Biochemist: A glycine with a free carboxylate ends this target, the sulfur carrier subunit of bacterial molybdopterin synthase. Our binder is an antibody Fv, numbered sequentially along each chain.

The target reads: MIKINIEAFAILRDFFGKEFLEYEVPEGTTAQELLKLIAESYPQSEQILNVTRVAHRDEYLSHDEVLIENGSYALIPPVSGG

The starting Fv reads: VH: DVQLQESGPSLVKPSQTLSLTCSVTGDSVSRGYWSWIRKFPGNRLEYMGFVNVLGIIYYNPSLKSRISITRDTSKNQYYLDLNSVTTEDTATYYCANMDRGYWGQGTLVTVSA VL: DIVLTQSPATLSVTPGNSVSLSCRASQSVIIFLHWYQQKSHESPRLLIKYASTLMSGIPSRFSGSGSGTDFTLSINSVETEDFGMYFCQQSNDELVTFGGGTKLEIK

Predicted complex (target, then binder):
């Protein structure tokens, strides 16, 4: 298990009830797999997470990019706020 | 607490460029979704565009040939430029973080000869 | 473009009665539908986001429902402070659009 930090935006912030989460995932977890794991923890977020991109250091990650220990990741829904 | 404030001219002549500034306090323009919206006489609202959390900008296609949205994270401001205005651009202009429900007070811009 | 059609255009109500305002989208917006109130000379005020999520500080007499193309804003026991314009707004597409509004006025 590795520890990562998540910043949530838009509807995800509301579903999680907070902007920042500390999350544990198996070593070797990809950006796509992270979204699936979060959807299991927050089932009402599943539809949004299916269209959400993961970003690191202000750039979108590819779906199969592997997460790193103590990495900071933003969850960015494709739709604007509102 | 977060505050947004529009600033710029209240009167612009046709064919000129309308330039507005949104000053943000209490939050960072490098985070979130930051928008420009205008309200025409007659209560019609039009979304003009936004900048997202990564700085990617999206424009309303009807304005794409003459609109520019930019930001300056060091000043915590973002900007609207609308080129080649006509009297049909007369409206109240708002800056907003619509995701969080933060809106500026709005500024009436009249385009008149 | 996703067109939002609000009905009725004007709704006259006696304070104390309940009302429902309709917003219909020309194609599905899933739950990316939001409701605003705007009174004369004020900025829009976000009431409901994502179809049914009530914003902090908004009275519980306001509620939202719907998904896909048909959405409703309900006001239970309208108060005099509730009169004004109500707009729906969708954010399912990169081009955000607003409905034409419903004017809520005293009967």
């Amino acid at each position: 298990m590795i520890k990562i930090n998540i910043e949530a935006f838009a509807i995800l912030r509301d579903f999680f009830g907070k902007e920042f989460l500390e999350y544990e995932v198996p070593e070797g977890t990809t950006a796509q797999e992270l979204l699936k794991l979060i959807a299991e923890s927050y089932p009402q977020s599943e539809q949004i997470l299916n269209v959400t991109r993961v970003a690191h250091r202000d750039e979108y990650l590819s779906h199969d990019e592997v997460l790193i220990e103590n990495g900071s990741y933003a969850l960015i829904p494709p739709v604007s706020g509102g | 607490d977060v505050q947004l404030q529009e600033s710029g001219p209240s009167l612009v002549k046709p064919s000129q460029t309308l330039s507005l500034t949104c000053s943000v306090t209490g939050d960072s323009v490098s985070r979130g979704y930051w928008s420009w919206i205008r309200k025409f006489p007659g209560n019609r609202l039009e979304y003009m565009g936004f900048v997202n959390v990564l700085g990617i900008i999206y424009y309303n296609p009807s304005l794409k040939s003459r609109i520019s949205i930019t930001r300056d994270t060091s000043k915590n401001q973002y900007y609207l430029d609308l080129n080649s205005v006509t009297t049909e651009d007369t409206a109240t202009y708002y800056c907003a973080n619509m995701d969080r429900g933060y809106w500026g007070q709005g500024t009436l811009v009249t385009v008149s000869a | 473009d996703i067109v939002l059609t609000q009905s009725p255009a004007t709704l006259s109500v006696t304070p104390g009665n309940s009302v429902s305002l309709s917003c219909r989208a020309s194609q599905s917006v899933i739950i990316f539908l939001h409701w605003y109130q705007q009174k004369s000379h004020e900025s829009p005020r976000l009431l409901i986001k994502y179809a049914s999520t009530l914003m902090s500080g908004i009275p519980s007499r306001f509620s939202g429902s719907g998904s896909g193309t048909d959405f409703t804003l309900s006001i239970n026991s309208v108060e005099t402070e509730d009169f004004g314009m109500y707009f729906c707004q969708q954010s399912n597409d990169e081009l955000v659009t607003f409905g034409g509004g419903t004017k809520l006025e005293i009967k």

Structural biologist: That glycine is G82. The site combines the target's tail, P78 to G82, a helical patch around I11, I48 and V51, and a surface including F9, A55, Y60 and I76. Every structure and outcome here is computed, with no experiment behind it.

Biochemist: What comes of heavy-chain D99→E in CDR-H3 with light-chain N92→L in CDR-L3?

Structural biologist: Predicted affinity rises, making this the running best. The longer glutamate keeps the salt bridge to target R13 and adds a hydrogen bond to the backbone of A10. The leucine grazes target P78, where asparagine grazed V79. The pose also shifts, so neither substitution earns separate credit.

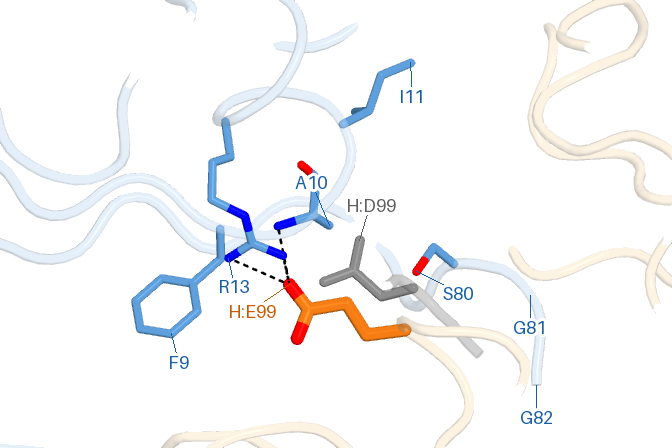
Heavy-chain D99→E near target A10 and R13, with the old side chain gray, the new one orange and target residues blue. Each close-up shows one of several predicted models, with close polar atoms joined by dashes; the text follows the consensus of the predictions, so the two can differ.

Biochemist: And heavy-chain Y102→D in CDR-H3 with light-chain S91→N in CDR-L3?

Structural biologist: The variant scores below the running best. Neither residue at heavy-chain 102 makes steady contact. Light-chain N91 keeps serine's hydrogen bond to the target's V79 backbone but leaves S80, and heavy-chain W103 and light-chain Y36 lose target G82. A larger side chain may unsettle the tail.

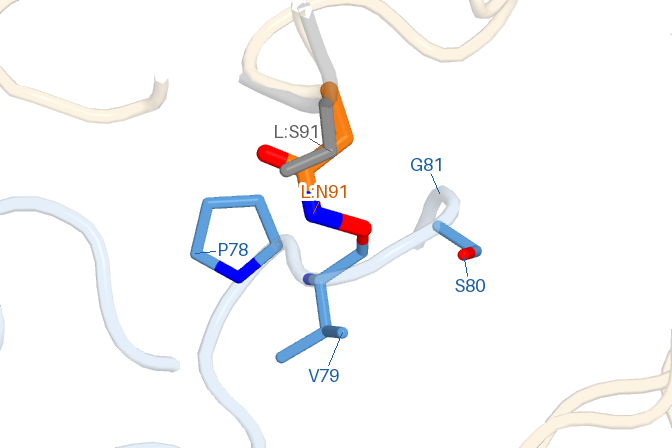
Light-chain S91→N beside target V79 and S80.

Biochemist: What about heavy-chain Y33→N in CDR-H1 and R100→K in CDR-H3?

Structural biologist: Together they are predicted to improve binding, and both carry forward. Tyrosine lay against target V79; asparagine instead hydrogen-bonds to the G82 backbone. Arginine sat near the target's positive R13, whereas lysine makes no steady contact. The new bond and reduced repulsion may both help, even though heavy-chain E99 loses its bonds to target A10 and R13.

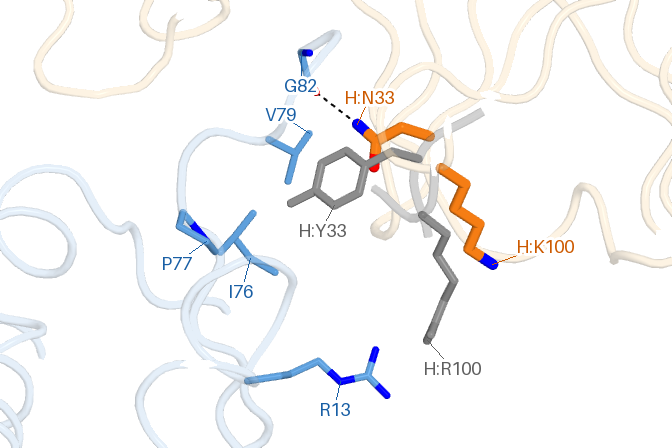
Heavy-chain Y33→N and R100→K with target R13, V79 and G82.

Biochemist: Heavy-chain G32→N in CDR-H1 with F50→Y in CDR-H2?

Structural biologist: Predicted affinity is essentially unchanged, so the running best stays. Heavy-chain 32 has no steady contact either way, and tyrosine rests against target G82 as phenylalanine did. The extra hydroxyl seems tolerated.

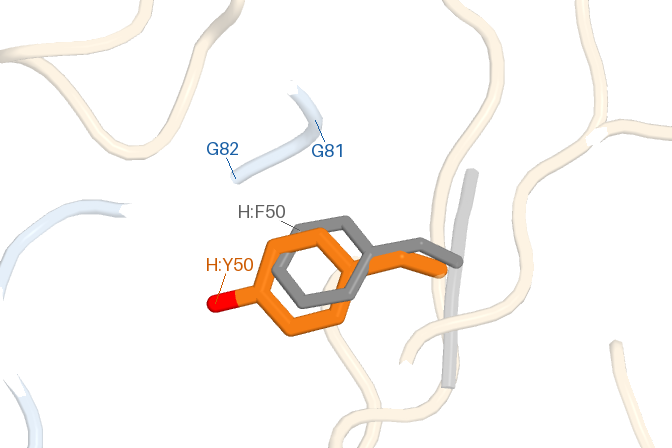
Heavy-chain F50→Y beside target G81 and G82.

Biochemist: How does heavy-chain L54→Y in CDR-H2 fare with light-chain Y50→F in CDR-L2?

Structural biologist: Predicted affinity falls sharply. Leucine nestled among target A55, D58, Y60 and I76; tyrosine gives up Y60 and reaches F9 and A74. The light-chain phenylalanine keeps target I11 and adds S80. These added contacts don't explain the drop, though the heavy-chain ring may fit less well than leucine.

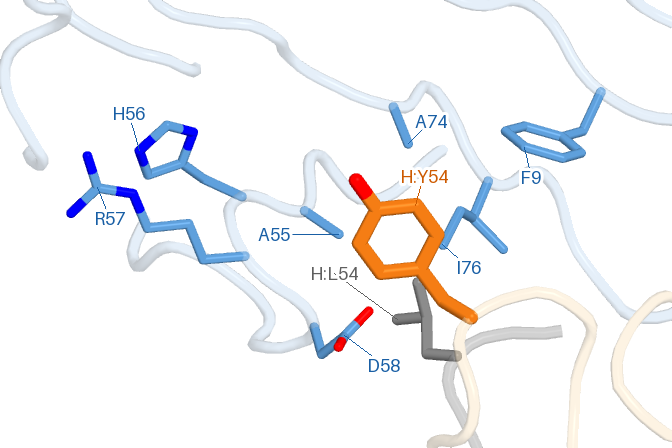
Heavy-chain L54→Y among target F9, A55, D58, A74 and I76.

Biochemist: And heavy-chain I56→Y in CDR-H2 with light-chain V96→N in CDR-L3?

Structural biologist: This scores above the running best and replaces it. Tyrosine takes over isoleucine's contact with target Y60. Valine only brushed target G81 and G82, but asparagine hydrogen-bonds to the G81 backbone, and heavy-chain S35 now does too. Glycine leaves its backbone exposed, which plausibly suits small polar partners, though the tyrosine may also contribute.

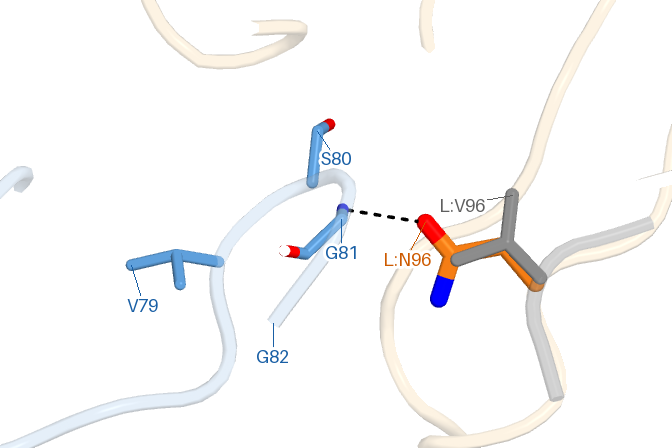
Light-chain V96→N beside target G81 and G82.

Biochemist: What happens with heavy-chain S35→L in CDR-H1 and E99→Y?

Structural biologist: Predicted affinity is much lower. Leucine cannot make serine's hydrogen bond to target G81 and has no steady contact. Tyrosine trades glutamate's contact with target V79 for A10 and G82. Heavy-chain N33, Y47 and F50 also lose contacts with the glycines, suggesting that added bulk disturbs the tail.

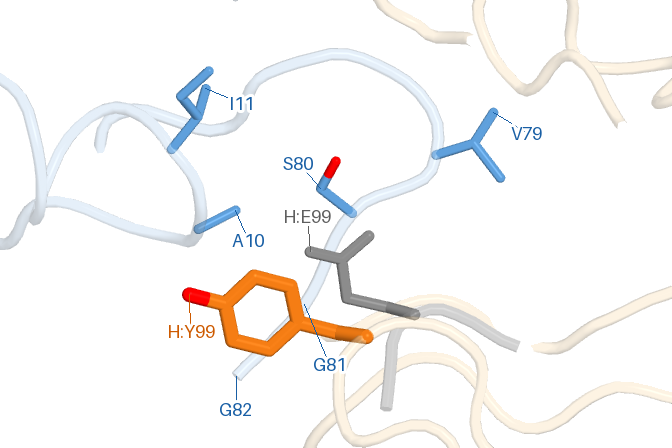
Heavy-chain E99→Y near target A10, V79 and G82.

Biochemist: Heavy-chain V53→G in CDR-H2 with light-chain Y50→R?

Structural biologist: The pair is predicted to impair binding severely. Glycine gives up valine's contact with target F9, and neighbouring heavy-chain L54 loses A55 and I76. Arginine still meets target I11, but puts a charge by a nonpolar residue. Either could weaken hydrophobic packing.

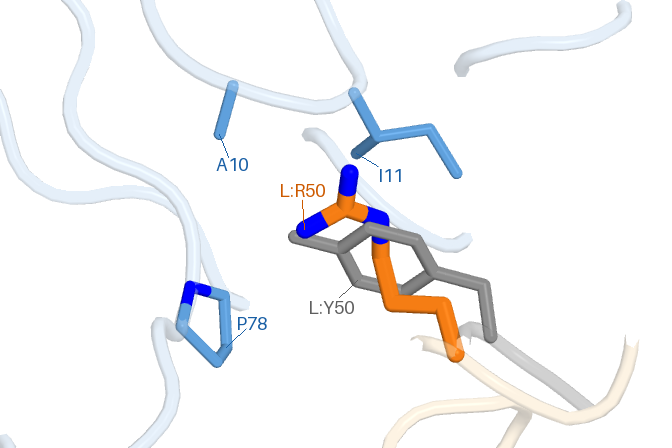
Light-chain Y50→R beside target A10 and I11.

Biochemist: What of heavy-chain F50→L with light-chain I31→M in CDR-L1?

Structural biologist: The variant scores far below the running best. Phenylalanine covered target G81 and G82, and leucine holds neither. Methionine retains isoleucine's contact with target I48. That points toward the missing ring, a flat surface for glycines to lie on, though the substitutions aren't separated.

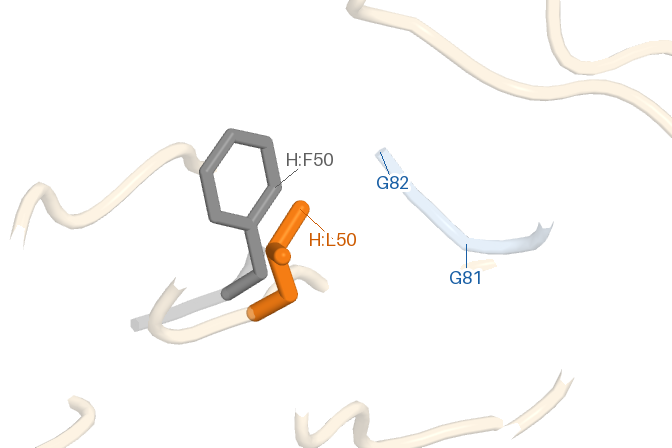
Heavy-chain F50→L beside target G81 and G82.

Biochemist: Suppose heavy-chain E99→Y comes with light-chain L92→F?

Structural biologist: Predicted affinity falls steeply. Tyrosine leaves target V79 for A10, while phenylalanine keeps the contact leucine now has with V51. The pose shifts, and heavy-chain N33, S35 and Y47 lose contacts with the glycines. Both variants with heavy-chain Y99 disturb the tail, which makes it a likely contributor.

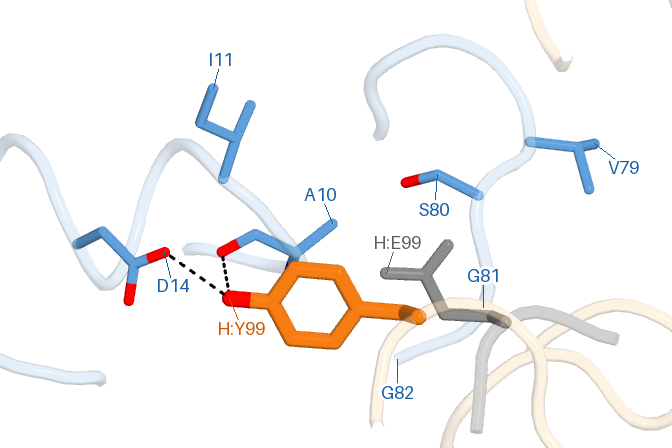
Heavy-chain E99→Y near target A10, V79 and S80.

Biochemist: And light-chain I31→L with S91→D?

Structural biologist: Predicted affinity is far lower. Leucine loses isoleucine's contact with target I48 and only skims I11 and Q47. Serine sat against target S80; aspartate merely brushes the tail, and several heavy-chain contacts with the glycines vanish. As with asparagine, size may matter at light-chain 91, and a charge could add a desolvation cost.

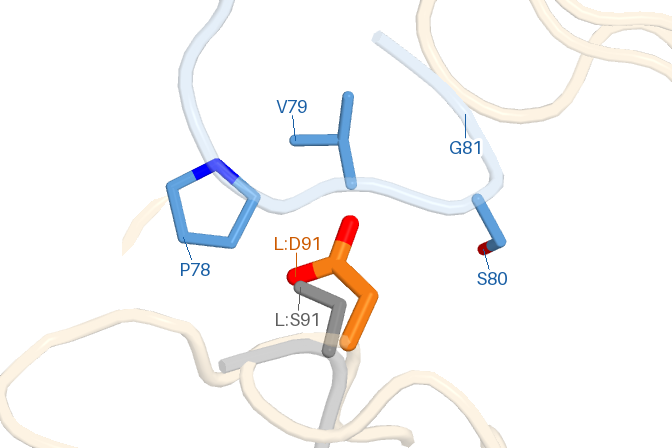
Light-chain S91→D beside target P78, V79, S80 and G81.

Biochemist: What about light-chain F32→S in CDR-L1 with Y50→F?

Structural biologist: They are predicted to impair binding greatly. Light-chain F32 spanned target I48, V51 and P78, while serine just grazes I48. Light-chain F50 keeps target I11 and adds V79. Stripping that hydrophobic patch of its cover is a plausible cause, but both variants lacking the light-chain Y50 hydroxyl, and keeping its ring, also score poorly.

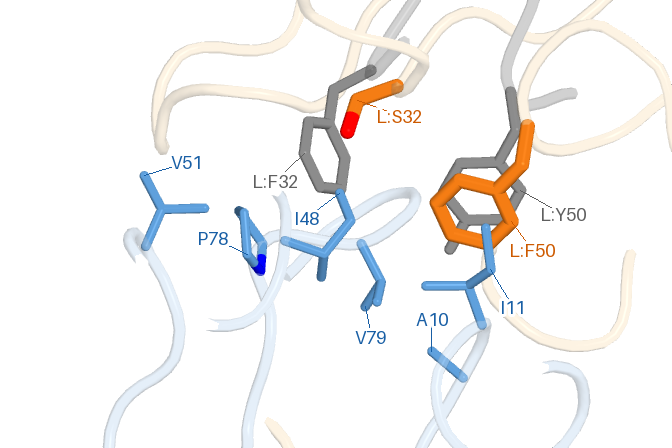
Light-chain F32→S and Y50→F with target I11, I48, V51, P78 and V79.

Biochemist: Heavy-chain N33→Q with light-chain F32→Q?

Structural biologist: This scores far below the running best. The heavy-chain glutamine leaves target G82 to hydrogen-bond with the V79 backbone. The light-chain glutamine keeps target I48 and bonds to the P78 backbone, but loses V51. The pose shifts and three heavy-chain contacts with target G81 go, losses the new bonds apparently cannot repay.

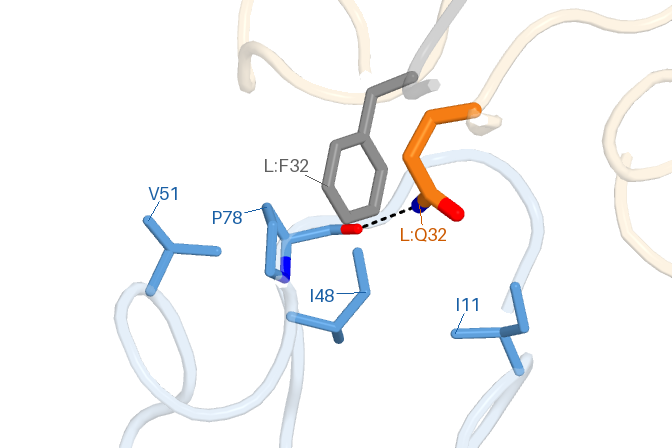
Light-chain F32→Q near target I48, V51 and P78.

Biochemist: How do heavy-chain F50→M and N52→Y, both in CDR-H2, turn out?

Structural biologist: Predicted affinity falls a long way. Methionine still touches both of the target's final glycines, but tyrosine replaces asparagine's hydrogen bond to Y60 with a glancing contact. Heavy-chain S35 also loses its bond to target G81. The lost bonds, the lost ring or both could be responsible.

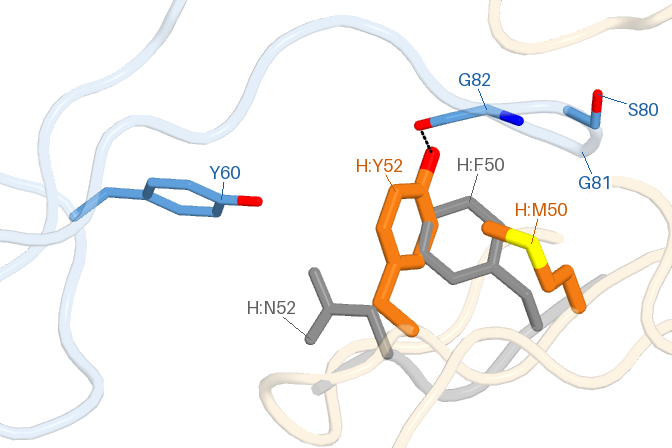
Heavy-chain F50→M and N52→Y with target Y60, G81 and G82.

Biochemist: And heavy-chain S35→V with L54→Y?

Structural biologist: Predicted affinity is lower. Valine touches target G81 but cannot supply serine's hydrogen bond. Tyrosine keeps target A55, D58 and Y60 but loses I76, and heavy-chain Y56 loses Y60. This echoes the earlier variants at both positions, without isolating either.

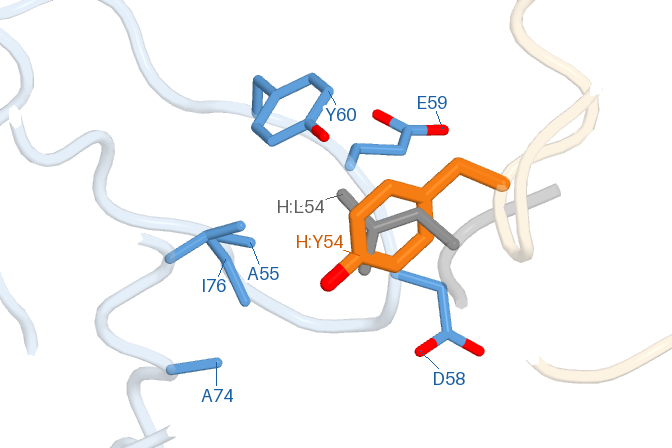
Heavy-chain L54→Y near target A55, D58, Y60 and I76.

Biochemist: Which design is best overall?

Structural biologist: The one combining heavy-chain Y33→N, I56→Y, D99→E and R100→K with light-chain N92→L and V96→N. Its predicted affinity is far higher than at the start, and its interface is confidently modelled.

Its sequences are: VH: DVQLQESGPSLVKPSQTLSLTCSVTGDSVSRGNWSWIRKFPGNRLEYMGFVNVLGYIYYNPSLKSRISITRDTSKNQYYLDLNSVTTEDTATYYCANMEKGYWGQGTLVTVSA VL: DIVLTQSPATLSVTPGNSVSLSCRASQSVIIFLHWYQQKSHESPRLLIKYASTLMSGIPSRFSGSGSGTDFTLSINSVETEDFGMYFCQQSLDELNTFGGGTKLEIK

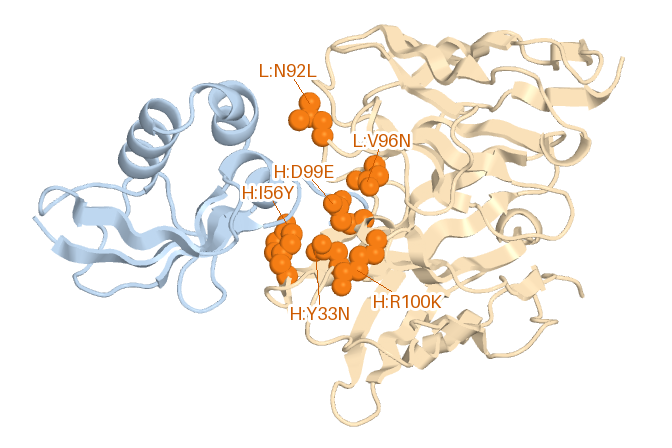
The final complex, with the target pale blue, the binder pale orange and side chains that differ from the start as orange spheres.

Biochemist: So what does this target want from a binder?

Structural biologist: The predictions favor a close-fitting pocket for its tail. Small polar residues line it: heavy-chain N33 at target G82, heavy-chain S35 and light-chain N96 bonding to the G81 backbone, and light-chain S91 at S80. An aromatic ring at heavy-chain 50 lies against the glycines.

They also favor hydrophobic contacts on the flanks. Light-chain I31, F32 and L92 cover the target's I48 and V51 patch, and light-chain Y50 meets I11. Heavy-chain V53 and L54 cover target F9, A55 and I76, while heavy-chain N52 and Y56 engage Y60.

Since substitutions came in pairs, the cautions are inferences: avoid bulk at heavy-chain 35, 52, 54 and 99 or light-chain 91, polar replacements for light-chain F32, and new contacts gained at the expense of the hold on the target's two final glycines.